Side-chain changes in a minibinder against a YkgJ family cysteine cluster protein

The starting design was a 74-residue helical minibinder that sat with its fourth and fifth helices against a YkgJ family cysteine cluster protein from Candidatus Verstraetearchaeota.

Target sequence: MKYLPWSKVSDWYCKTCGKCCKIFKVPLSFIEVNLLSKKFGFYCIEATTGSFYLKRINGKCIFQFNNLCSIHPFKPMACKLWPFSINEVPKYGEKNNAYFEYKGEVFYVYLNSYCDGIIPGKPSFRLVNKIIPELIELTRKPSKLYSNWEKLSFRIFSFHN

Starting binder: MSDFFYKLKNMSPKELQKAVEELEKLLKSGSLEKYAKKMNPKLWKQFKEAYDYYNDKEDIQFILFLFLYVFSNN

Binder residues L43, Q46, F47, A50, I63, L66 and F67 surrounded the target's F30. To one side, the binder's Y53 and Y54 lay against target I31, and its D59 reached target N34 and K38. To the other, the binder's Y69 and V70 met the target stretch from A47 to F52.

Structures and outcomes alike were computed, not measured, so each change in binding reflects a prediction of that variant's interface. Every variant was built on and compared with the template, the best design up to that point. All changes were in the binder.

1. Q46V/D59Q/F65Y made the modelled interface deteriorate sharply, leaving no reliable pose. In the template, Q46 had touched target F30, F65 had touched target F157, and D59 had formed a hydrogen bond to target N34 and a salt bridge with K38. Glutamine can hydrogen-bond but has no charge to pair with lysine, which may have contributed.

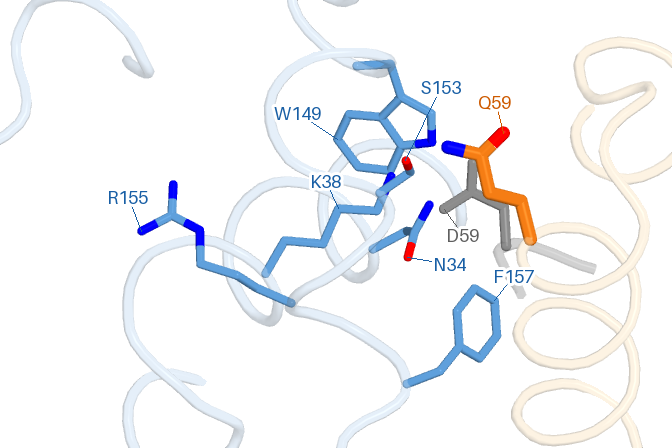
D59Q near target N34, K38 and R155, with the old side chain gray, the new one orange and target residues blue. Only one of the repeated predictions is pictured each time, with dashes for its possible hydrogen bonds; the text goes by what most predictions agree on, which may be fewer bonds.

2. With V70Y, the modelled interface deteriorated. Valine had rested on target G50 and F52, whereas tyrosine lay against G50 and S51 and hydrogen-bonded to the G50 backbone. The extra bond brought no net benefit, perhaps because a large ring fitted poorly so close to the target's loop.

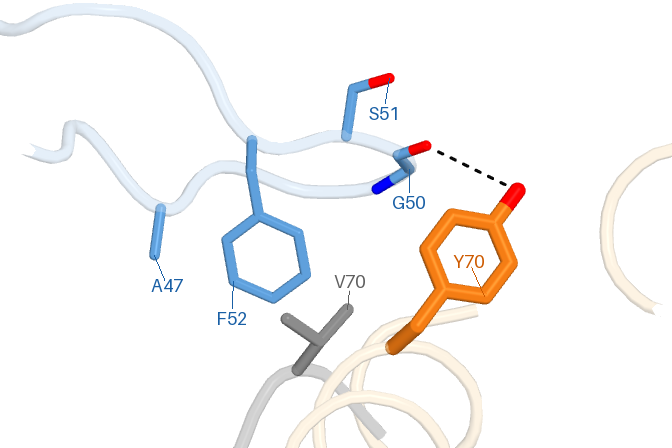
V70Y beside target A47, G50, S51 and F52.

3. Q46Y/E58G/F65Y caused a large deterioration, and the binder could not be placed with confidence. The changes altered contacts with target F30 and F157 and put a glycine where E58 had made a backbone hydrogen bond to target R155. Glycine keeps its backbone groups but may have loosened the fifth helix.

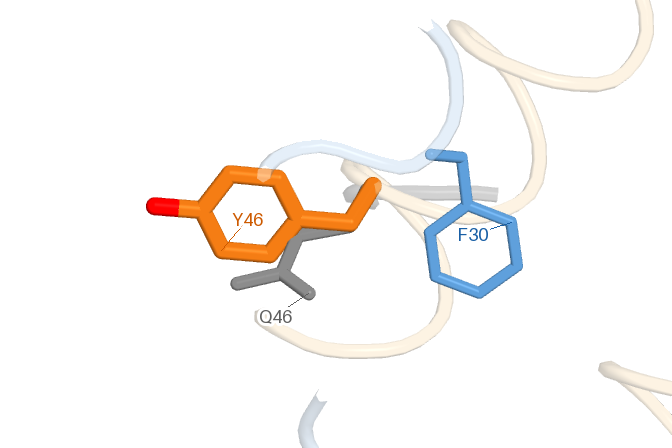
Q46Y beside target F30, laid onto the template's pose.

4. The modelled interface deteriorated severely with A50G/D59P/N74H, and no dependable pose emerged. A50 lost the methyl group that had touched target F30, and proline could not reproduce D59's bonds to target N34 and K38. N74 had only grazed target T49, so the other two changes were the likelier causes.

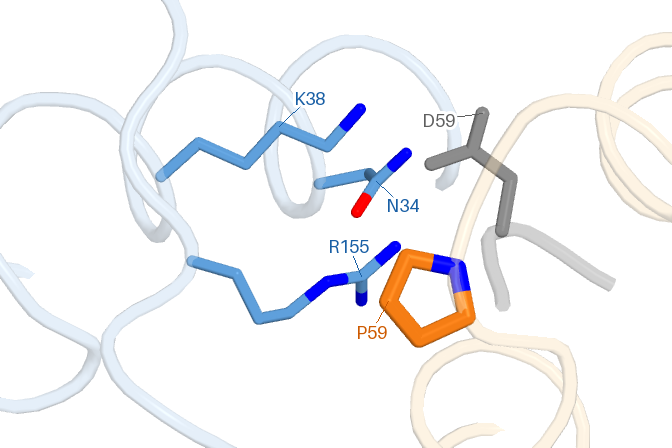
D59P near target N34, K38 and R155, laid onto the template's pose.

5. Y54F improved the modelled interface and became the template. Removing the hydroxyl gave up a hydrogen bond to target N34, but the ring stayed against I31 and N34 and also reached L35. Nearby, binder E49 gained contact with target I31, and binder Y53 settled against target Y146, bonding to its backbone. A purely nonpolar ring seemed to suit the isoleucine and leucine here better.

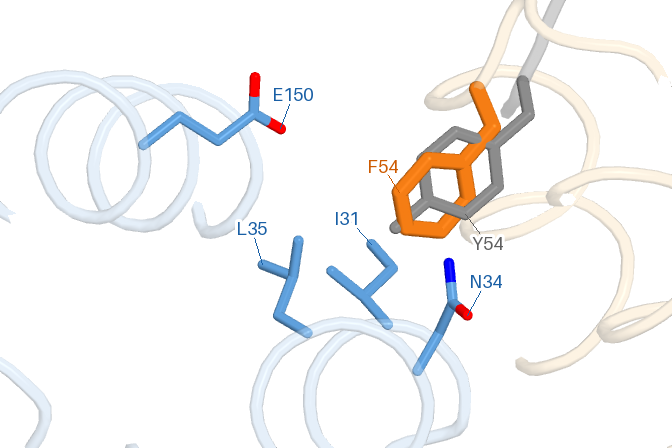
Y54F among target I31, N34, L35 and E150.

6. F54V/Y69W/N73D brought a steep deterioration, with the binder's placement left uncertain. Valine was probably too short to span target I31, N34 and L35 as F54 had. Tryptophan replaced a tyrosine that had bonded to the backbone of target T48 and lain on F52, while aspartate put a charge where N73 had met target T49. Any of these could have mattered.

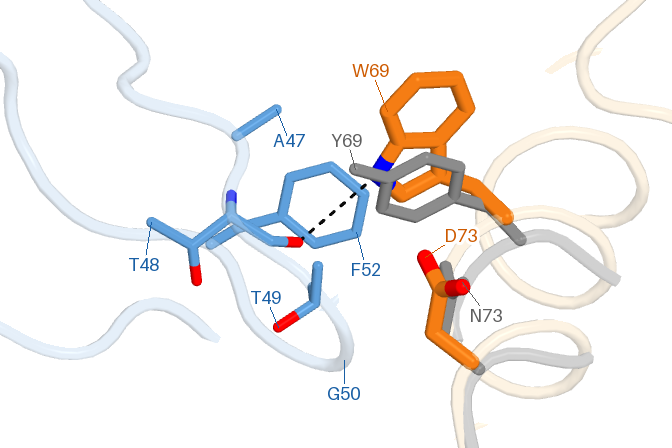
Y69W and N73D along target A47, T48, T49, G50 and F52.

7. Under Q46D/Y53F/V70A the modelled interface improved, and all three changes were carried forward. D46 kept the contact with target F30, added S29 and hydrogen-bonded to the F30 backbone, an interaction that suits a short carboxylate at the start of a helix. F53 stayed on target I31, S143 and Y146 while giving up tyrosine's hydrogen bonds to Y146, S147 and E150. A70 still touched target F30 and G50 but left F52, and binder E49 left target I31. No single change could be credited, though the lost bonds were evidently dispensable in this combination.

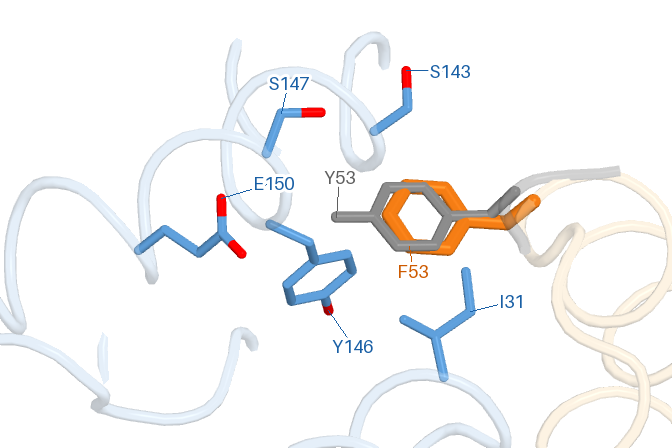
Y53F among target I31, S143, Y146, S147 and E150.

8. L43W led the modelled interface to deteriorate. Leucine had been part of the pocket around target F30, but tryptophan touched target G50 instead. Binder A70 also lost F30, although binder E49 regained target I31. The indole was probably too bulky for this wall of the pocket.

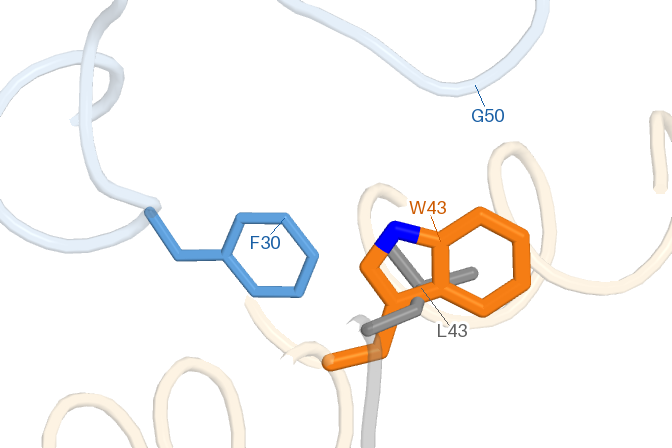
L43W beside target F30 and G50.

9. A major deterioration followed D46E/F47L/L66K, which yielded no trustworthy pose. All three original residues had touched target F30. Lysine brought a charge to where L66 had also covered target V33 and F52, a plausible cost on such a nonpolar patch. Lengthening the D46 side chain or losing the F47 ring may have added to it.

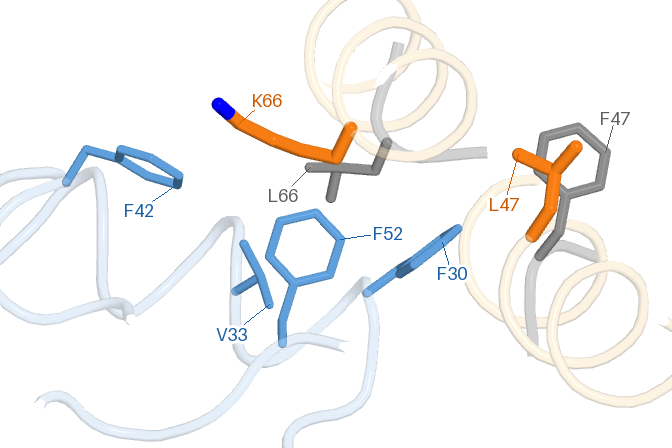
L66K and F47L near target F30, V33, F42 and F52.

10. For D46Y/D59H/F62N, the modelled interface deteriorated badly and the pose was unresolved. The variant removed the aspartate bonded to the backbone of target F30 and the one paired with target K38. It also put a small polar group where F62 had covered target V33, N34 and F42. The separate costs could not be told apart.

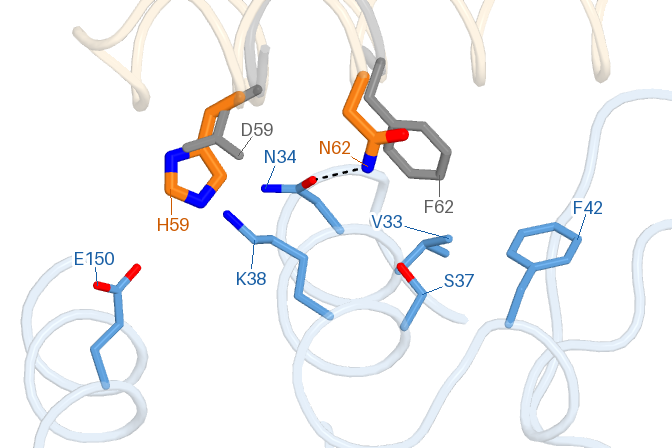
F62N and D59H near target V33, N34, S37, K38 and F42.

11. L66F left the modelled interface essentially unchanged and was not kept. Phenylalanine retained leucine's contacts with target F30, V33 and F52 and added N34 and F42. Binder I63 also gained N34, but binder F62 lost both N34 and F42. The larger ring appeared mostly to take over surface that its neighbor had already covered.

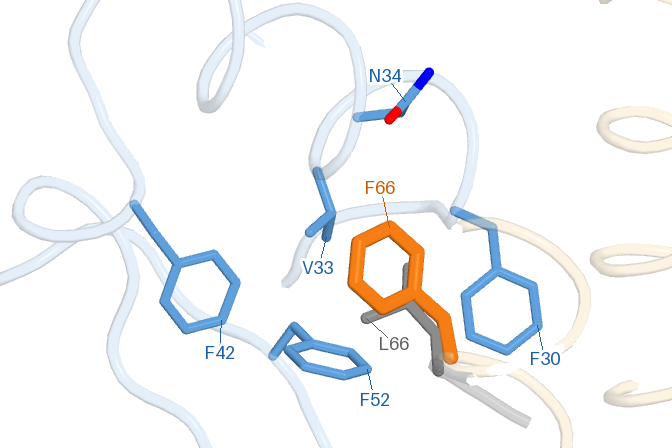
L66F among target F30, V33, N34, F42 and F52.

12. F62I/F67Y/A70Y made the modelled interface deteriorate. I62 kept only target N34, losing V33 and F42, while Y67 stayed on target F30. Y70 again reached target S51 and bonded to the G50 backbone, as in variant 2. Binder F53 gained contact with target E150, but binder D59 also came close to that like charge. Thinner packing, bulk at position 70 and repulsion were all possible causes.

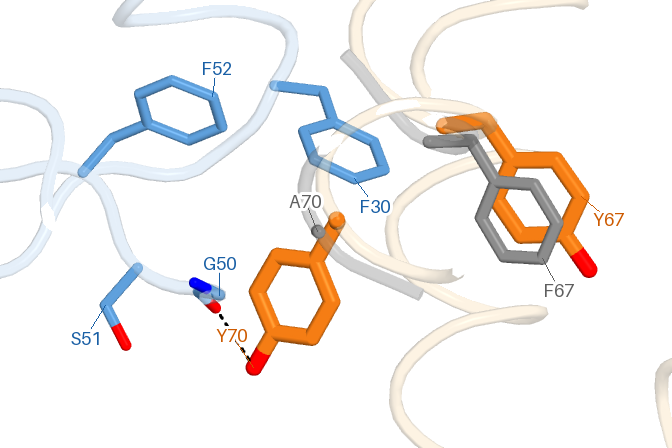
A70Y and F67Y near target F30, G50, S51 and F52.

13. With F53M/F54M/L66P, the deterioration was large and no convincing pose remained. Flexible methionines replaced both rings that had lain against target I31. Proline, in the middle of the fifth helix, probably distorted the backbone where leucine had met target F30, V33 and F52. The methionines therefore could not be judged on their own.

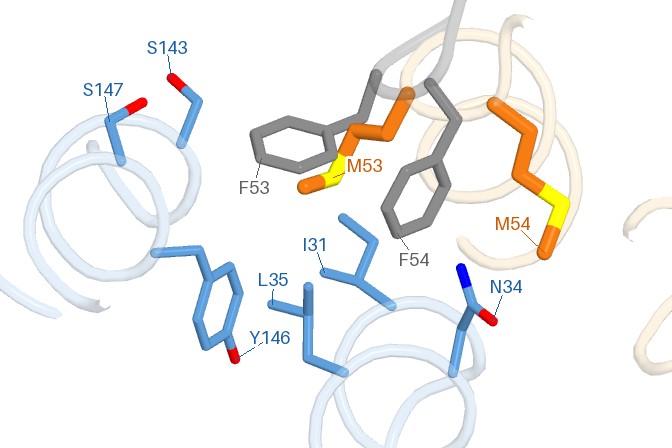
F53M and F54M near target I31, N34, L35, S143 and Y146, laid onto the template's pose.

14. F62G was enough to make the modelled interface deteriorate sharply, with no reliable placement of the binder. The ring had covered target V33, N34 and F42. Glycine offered nothing in its place and is also a poor helix former, so both packing and fold may have suffered.

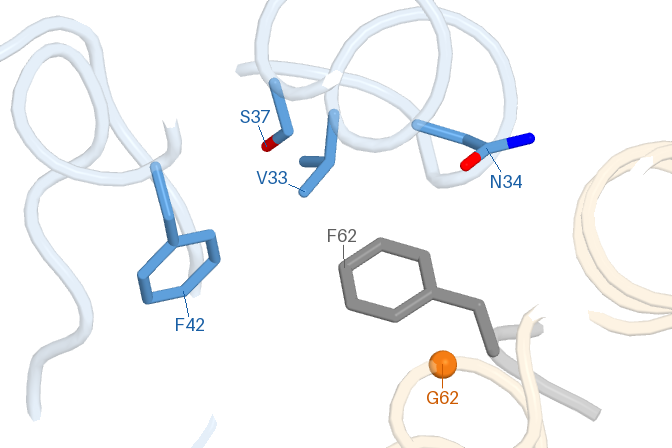
F62G near target V33, N34, S37 and F42, laid onto the template's pose.

15. V20A/F65L/L66F improved the modelled interface and became the template. F66 added target N34 to its contacts with F30, V33 and F52, while binder F62 lost N34. Positions 20 and 65 had no steady target contact before or after. The binder's N-terminal end gained contacts, however, with S2 touching target A47 and bonding to its backbone, and F5 meeting target V33. Since L66F alone had been neutral, the smaller side chains at 20 or 65 may have helped indirectly, perhaps by letting the first helix settle closer.

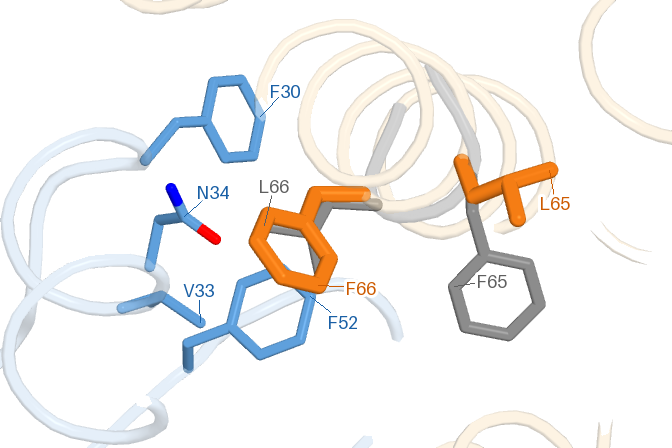
L66F and F65L with target F30, V33, N34 and F52.

16. The modelled interface deteriorated greatly with D59W/F62H/Y69I, and the pose became uncertain. Tryptophan could not pair with target K38, and histidine was more polar than the ring that had touched target F42. Isoleucine lacked the reach and hydroxyl of Y69, which had lain on target A47, G50 and F52 and bonded to the backbone from T48 to G50. The blame could not be divided.

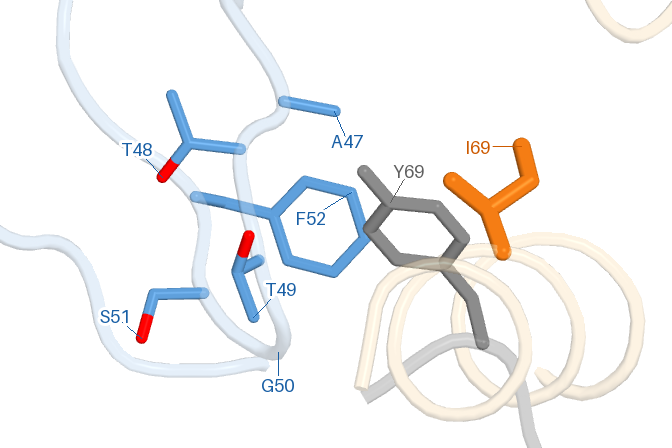
Y69I beside the target stretch from A47 to F52.

17. L8F/F54Y/A70R produced a large deterioration in the modelled interface. F8 lost leucine's contact with target F42, and binder F5 came away from target V33, I45 and A47. Y54 regained its hydrogen bond to target N34 and added one to E150, but left L35. R70 stayed on target F30, extended over G50, S51 and F52, and bonded to the G50 backbone. The new polar bonds apparently failed to offset the lost packing, though no one change was isolated.

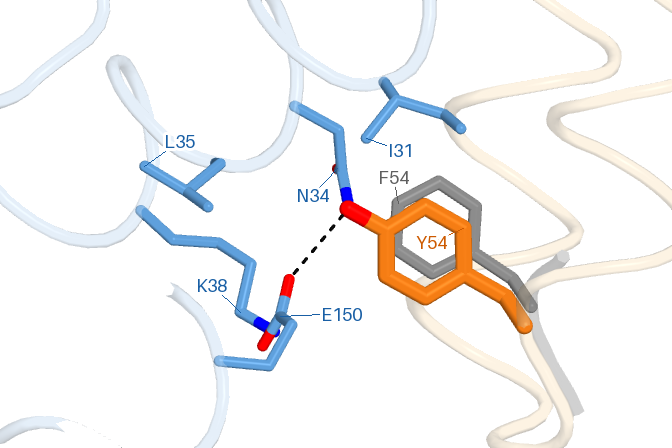
F54Y among target I31, N34, L35, K38 and E150.

The best design was variant 15, carrying V20A/Q46D/Y53F/Y54F/F65L/L66F/V70A. Its modelled interface was confidently predicted and far better than that of the starting design.

Final binder: MSDFFYKLKNMSPKELQKAAEELEKLLKSGSLEKYAKKMNPKLWKDFKEAYDFFNDKEDIQFILLFFLYAFSNN

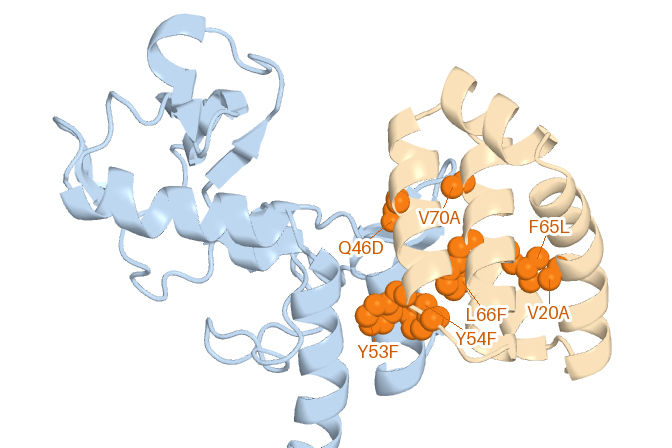
The final complex, with the target pale blue, the binder pale orange and side chains that differ from the start as orange spheres.

The predictions favored a close-fitting, mostly nonpolar pocket for target F30, formed by binder L43, F47, A50, I63, F66, F67 and A70. Leucine did better than tryptophan at 43, and leucine and phenylalanine both suited 66. Binder F53 and F54 covered target I31, with phenylalanine preferred to tyrosine at 54. Position 62 appeared to need a large hydrophobic side chain near target F42, while F4, F5 and L8 on the binder's first helix extended the packing across target F42, A47 and F52.

The favored polar contacts were binder D46 to the backbone of target F30, D59 to target N34 and K38, and Y69 to the target's T48–G50 backbone. Every variant that replaced one of these fared much worse, though always alongside other changes.

The predictions argued against bulk at binder positions 43 and 70 and glycine at 62 and, less directly, against charge or proline at 66. They also suggested caution in trading nonpolar fit for hydrogen bonds: every variant that added one at position 54 or 70 had a poorer modelled interface.